The antibody Fv covers a mostly helical surface of an EthD domain-containing protein from Actinomycetes, together with parts of the adjoining strands. Aromatic side chains and methionines make much of this surface nonpolar, with lysine and glutamate adding charge.

Target sequence: MTVSYFALYQTPDDPADFEEKYFGTHVPLVEKTPGLVENRVHRVIRQFVGKPAYHLIAELVFTSPEAMKAAFASPEWAASGENLQQWGGMELVTMFSAEPHGPGPTPG

Starting antibody: VH: EVQLVQSGAEVKKPGASVKVSCKASGYTSFILAYHWVRQAPGQGLEWIGYIISVRGETTYRRKFQGRVTMTADTSTSTVYMELSSLRSEDTAVYYCARNPIFLPNGESIYWGQGTLVTVSS VL: DVQVTQSPSSLSASVGDRVTITCRSSQSISSSFWGNLLSWYLHKPGKAPQLLIYEVSKRASGVPDRFSGSGSGTDFTLTISSLQPEDFATYYCQQDYNFPWTFGQGTKVEIK

This is the structural model for those sequences.
Amino acid sequence: MTVSYFALYQTPDDPADFEEKYFGTHVPLVEKTPGLVENRVHRVIRQFVGKPAYHLIAELVFTSPEAMKAAFASPEWAASGENLQQWGGMELVTMFSAEPHGPGPTPG
Amino acid sequence: EVQLVQSGAEVKKPGASVKVSCKASGYTSFILAYHWVRQAPGQGLEWIGYIISVRGETTYRRKFQGRVTMTADTSTSTVYMELSSLRSEDTAVYYCARNPIFLPNGESIYWGQGTLVTVSS
Amino acid sequence: DVQVTQSPSSLSASVGDRVTITCRSSQSISSSFWGNLLSWYLHKPGKAPQLLIYEVSKRASGVPDRFSGSGSGTDFTLTISSLQPEDFATYYCQQDYNFPWTFGQGTKVEIK
């Protein structure tokens, strides 16, 4: 059973600077996370309703709860989190983990 | 090595407040929850709540809502628990415990040495 | 809230005895994500609680193999296969399946 970690980033004051830091420094560190199967990053195209306003959504997919637990205990995970705090991404993020209900997610 | 060092014992009168500190040293993980747990004489362990130190977000057990305040000073790696309107039944050893928010209880949990708070008239 | 209840509340035993302590939760604490989230602690006066067992049966580092845990759902057991002088203490089960964390009432183990 796959499980996912989600990070939802609120609209930053400077989206171009945010994306430079996020894709340029944060993503490479995240991709070193042990057991990570897929890093799915989405820019919000249009938020129809609800607050706060979101800019970017990341989904990190793991093969199992045990794989995710090992990842969260890793120094690579700690380094990615330190990076997020360093440039201010931590102030924008809402984080949670989830498992699929019913059929698992389709590839892609 | 991770260590949690708590402030010293306190003696308080009923109606007063107490503020206990918990200072972390050693390796830290990203996004840590600091829990507070107490043990009154002759009683078991009782969870009070936690604070997520990096953001200051708190969750309190309903019984303590309105009397407990938890705060964090990330620059000194210190969290605080303040309990107000003290009663004799608040006499207890107060412990802090730290665990990464991403993990259930396991080998990543660390405990402070405890702080005795005595409430007597 | 999930309640956990220990049995017995106290016992006396000799060095070398097998000791069994039970813990019962008021509802299942089985998570499809993490499994059963039940821990056992040893607590001595003047000391911090010491984690012995987590996730029902996983022994914490440095904990002697005479300590073992078992169970599932609502019924859990801590076993000390051969009691040693340093094992006199109060033992607590604890669930972290839901907040608030809840602890059993404790089991005081006294060495004869």

Every complex described here is a computed model, and every outcome is a prediction drawn from such models, with nothing measured. Residues are numbered sequentially along each chain, and those of the antibody are marked heavy or light.

At the start, heavy F102 and L103 in CDR-H3 lie against a nonpolar patch around target F72. CDR-H1 and CDR-H2 gather around target M90, where heavy R55 hydrogen-bonds to the backbone of target M90 and V93. The light chain covers target P65, M68 and K69. Each mutant is built on, and compared with, the working design, meaning the best sequence so far.

The first mutant, heavy F102I/light F33L, lowers predicted affinity. Heavy F102 originally touches target Y5, F72, W77 and M95, while light F33 in CDR-L1 touches target V3, P65 and M68. Both flat rings become branched aliphatic groups, which may fit less well. The mutant cannot be placed reliably on the target, so its contacts are unknown.

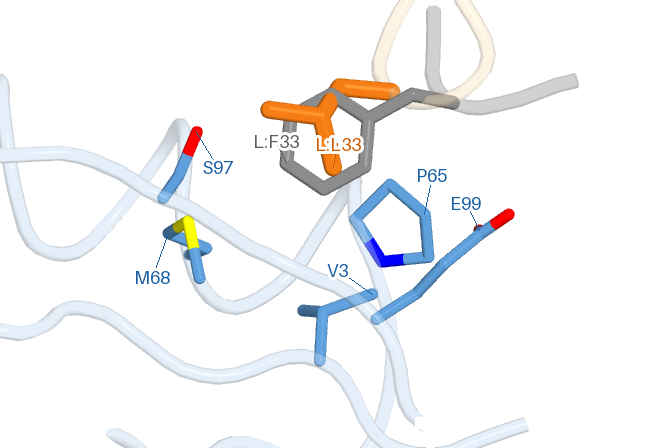
Light F33L beside target V3, P65 and M68, with the old side chain gray, the new one orange and target residues blue. Each close-up shows one of several predicted models, with close polar atoms joined by dashes; the text follows the consensus of the predictions, so the two can differ.

With heavy I109L/light S30Y, predicted affinity stays about level. Neither position, in CDR-H3 and CDR-L1 respectively, keeps in touch with the target before or after mutation. Heavy P104 loses its contact with target K69, apparently at little cost. The mutations are set aside.

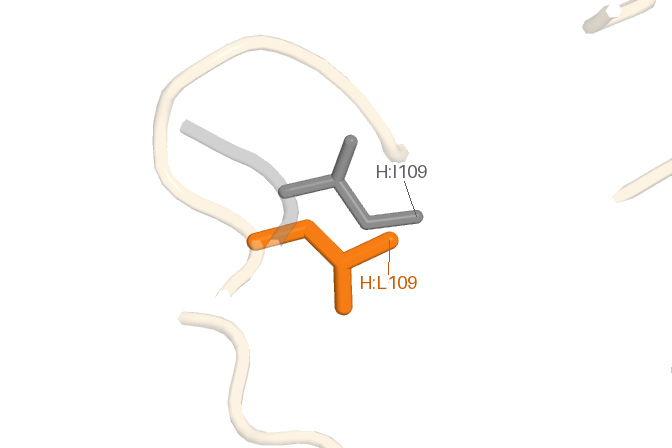
Heavy I109L, with no target residue near enough to show.

Heavy V54L/light E55D makes predicted affinity fall. In CDR-H2, the longer heavy L54 meets target Q85 where valine met M90. In CDR-L2, light E55 formed a salt bridge with target K69, and aspartate, one methylene shorter, presumably cannot reach. Heavy F30 also shifts from target G81 and M90 toward A78, so the loss has several possible sources.

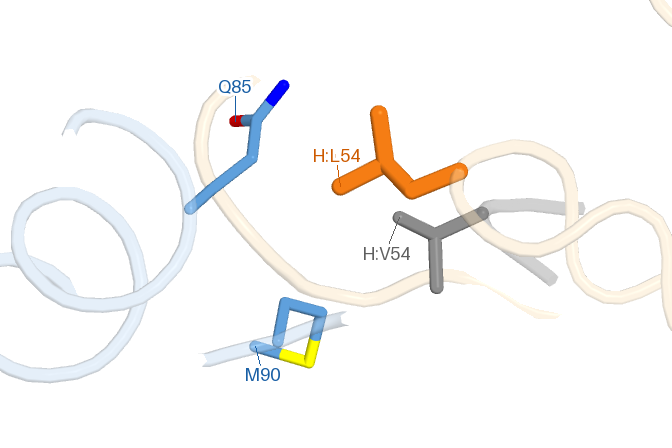
Heavy V54L with target Q85 and M90.

Heavy F30T/light V56A leaves predicted affinity essentially unchanged. The heavy F30 ring in CDR-H1 lay against target G81, M90 and M95, whereas the small threonine rests on A78. Light position 56 has no lasting contact in either form. The contacts do not explain why losing the ring costs so little, and the starting sequence remains the working design.

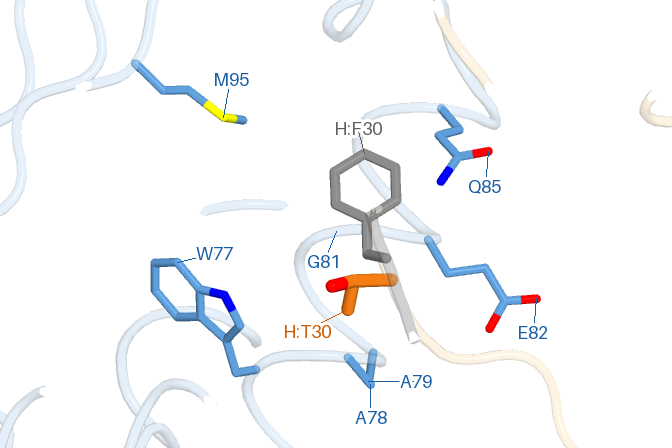
Heavy F30T near target A78, G81 and M95.

For light W34F/F99Y, predicted affinity rises. Light W34 in CDR-L1 touched target P65 and K69, and the smaller phenylalanine retains only K69. Light position 99 in CDR-L3 stays out of the interface. No added contact accounts for the gain, and neither mutation is tested alone. Both enter the working design.

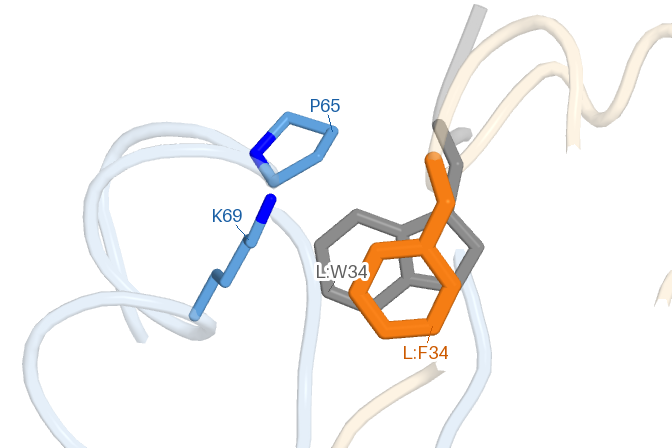
Light W34F beside target P65 and K69.

Light F33L, now on its own, has little effect on predicted affinity. Leucine keeps the contacts with target P65 and M68 but gives up those that phenylalanine makes here with V3 and S97. A medium-sized nonpolar group therefore seems sufficient, which casts suspicion on heavy F102I in the first mutant. The working design is unchanged.

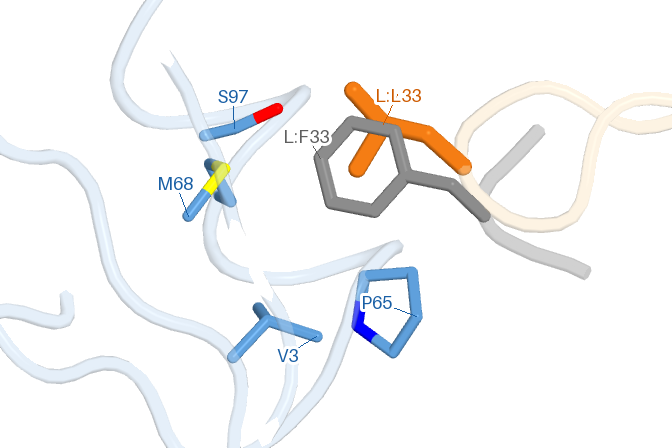
Light F33L with target V3, P65, M68 and S97.

Heavy V54T/F102H sends predicted affinity sharply down. Heavy V54 had been touching target Q85 and M90, and heavy F102 the cluster of target Y5, F72, W77 and M95. Both replacements bring polar atoms to largely nonpolar surroundings, where shedding water is likely to be costly. No dependable model of the complex emerges to check this explanation.

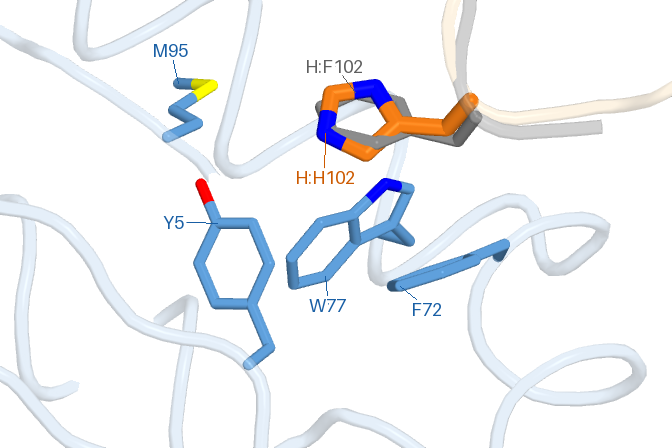
Heavy F102H among target Y5, F72, W77 and M95.

After heavy S29H/F30D, predicted affinity is much the same. Heavy S29 touched target E82, while histidine also hydrogen-bonds to it and reaches A78. Heavy F30, which in this working design rests on target A78, becomes an aspartate that only grazes it. A gain at one position may offset a loss at the other, and neither mutation is kept.

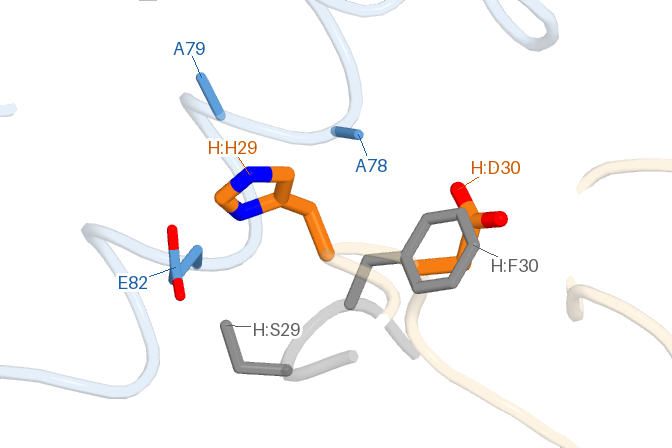
Heavy S29H/F30D near target A78, A79 and E82, with the old antibody superimposed on the new pose.

Heavy V54T/P104F reduces predicted affinity. Threonine resembles valine in shape but swaps a methyl for a hydroxyl, and it retains target Q85 while losing M90. Heavy position 104 has no persistent contact either way, yet neighboring heavy L103 comes away from target F72. Poorer packing at the methionine could be responsible, as could a CDR-H3 loop loosened by the removal of proline.

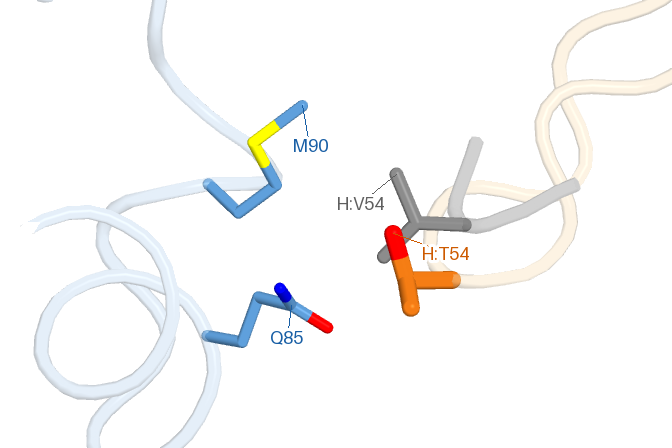
Heavy V54T beside target Q85 and M90.

With heavy F30M/F102W, predicted affinity falls. Heavy M30 touches target A78, as phenylalanine did. Heavy W102 holds on to target F72 and W77 but loses Y5 and M95. The larger ring thus covers less of the cluster, suggesting that this site selects for shape as well as aromatic character.

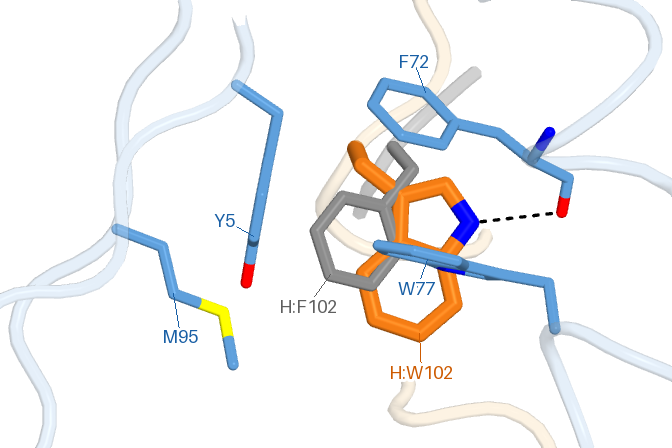
Heavy F102W with target Y5, F72, W77 and M95.

The single mutation heavy S29Y raises predicted affinity. Serine lay against target E82, whereas tyrosine merely brushes F72, W77 and A78. Elsewhere, heavy F30 gains target E82 and heavy R55 gains target E91, while heavy I31 eases away from target M90. The benefit may come from a reseating of the heavy loops more than from the tyrosine's own contacts. Heavy Y29 joins the working design.

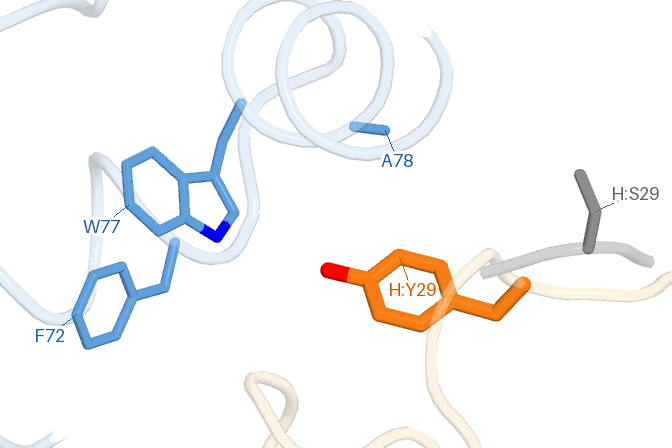
Heavy S29Y near target F72, W77 and A78, with the old antibody superimposed on the new pose.

Heavy F102I alone causes a steep fall in predicted affinity. Like tryptophan, isoleucine keeps target F72 and W77 and loses Y5 and M95. CDR-H1 rearranges, and heavy Y29 gains a hydrogen bond to target W77, but this does not compensate. Here the loss belongs to one mutation, and the likely reason is that phenylalanine spans the helical and strand sides of the cluster as its replacements do not.

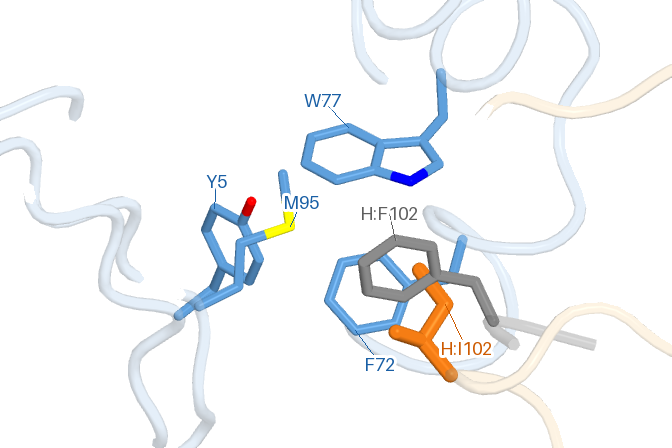
Heavy F102I among target Y5, F72, W77 and M95.

For heavy F30L/L103I, predicted affinity drops far below that of the working design. Heavy F30 by now lies across target W77, A78, G81, E82 and M90, and leucine holds none of them steadily. Heavy L103 rested on target A73, whereas isoleucine, branched nearer the backbone, only skims F72. Both mutations preserve nonpolar character, yet both lose packing, and either could drive the fall.

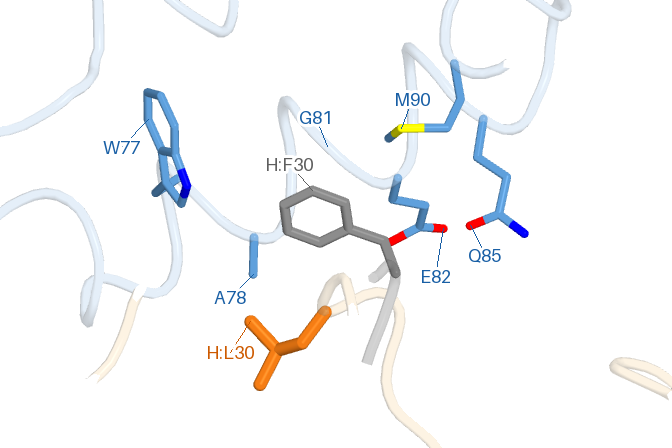
Heavy F30L with target W77, A78, G81, E82 and M90.

Heavy F30R/I31Y lowers predicted affinity greatly. Arginine forms a salt bridge with target E82 but abandons the rest of the phenylalanine's patch. Heavy I31 made only glancing contact with target M90, while tyrosine reaches W77, G81, M90 and M95. These new interactions apparently do not replace what is lost, which includes the contact of heavy R55 with target E91.

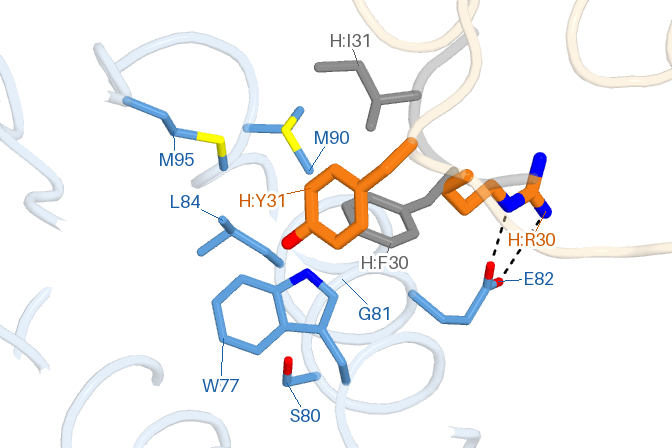
Heavy F30R/I31Y near target W77, G81, E82, M90 and M95.

With heavy P100A/light F33L, predicted affinity rises. Heavy position 100 in CDR-H3 does not engage the target as either residue. Light L33 touches target P65 and M68, where phenylalanine touched V3 and P65. Since light F33L was neutral earlier, alanine may help by relaxing the loop, but the background has changed and heavy P100A is not tested alone. Both mutations are carried forward.

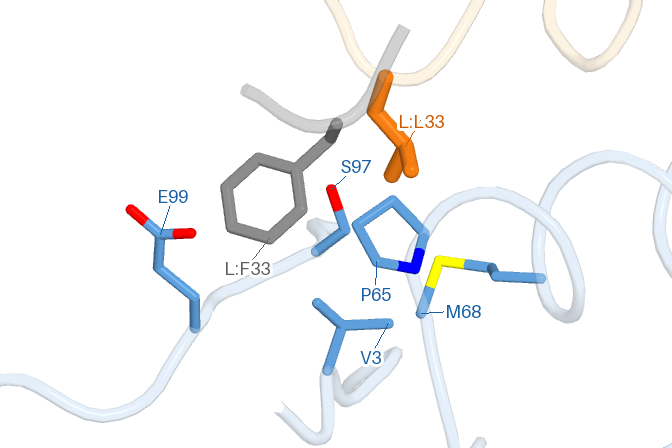
Light F33L beside target V3, P65 and M68.

Heavy F30N/I31W brings a large fall in predicted affinity. Asparagine makes only faint contact with target A78, G81, E82 and Q85, in place of the ring's broad packing. Heavy W31 keeps isoleucine's contacts with target M90 and M95 and adds V93. As with tyrosine, extra bulk at heavy position 31 seems unable to make up for removing the neighboring ring, and may itself be unfavorable.

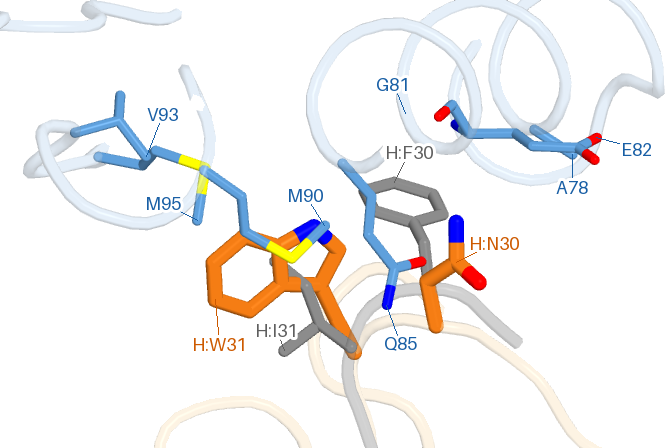
Heavy F30N/I31W with target A78, G81, E82, M90, V93 and M95.

The best design overall carries heavy S29Y/P100A and light F33L/W34F/F99Y. Its predicted affinity is far above that of the starting antibody, and its interface is modeled with moderate confidence.

Final antibody: VH: EVQLVQSGAEVKKPGASVKVSCKASGYTYFILAYHWVRQAPGQGLEWIGYIISVRGETTYRRKFQGRVTMTADTSTSTVYMELSSLRSEDTAVYYCARNAIFLPNGESIYWGQGTLVTVSS VL: DVQVTQSPSSLSASVGDRVTITCRSSQSISSSLFGNLLSWYLHKPGKAPQLLIYEVSKRASGVPDRFSGSGSGTDFTLTISSLQPEDFATYYCQQDYNYPWTFGQGTKVEIK

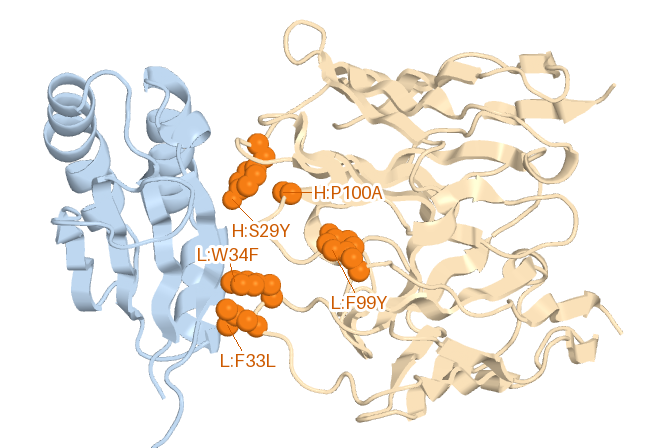
The final complex, with the target pale blue, the antibody pale orange and side chains that differ from the start as orange spheres.

Against this target, the predictions most clearly favor phenylalanine at heavy 102, bridging target Y5, F72, W77 and M95. Every mutant with an aliphatic, polar or larger residue there fares worse. They also favor phenylalanine at heavy 30 once heavy Y29 is present and the ring spreads from target W77 to M90. That position tolerates substitution earlier, and its later replacements all come paired with other mutations, so the evidence is less direct.

Around these rings, the favored design keeps aliphatic heavy I31 and V54 on target M90, heavy L103 on target A73, and heavy R55 hydrogen-bonded to the target backbone. On the light chain, leucine suffices at position 33 for target P65 and M68, light F34 lies against target K69 and F72, and light E55 has the length to pair with target K69. The predictions argue against shortening that glutamate, putting a polar group at heavy 54, or trading well-seated aromatic packing for a salt bridge or a bulkier neighbor.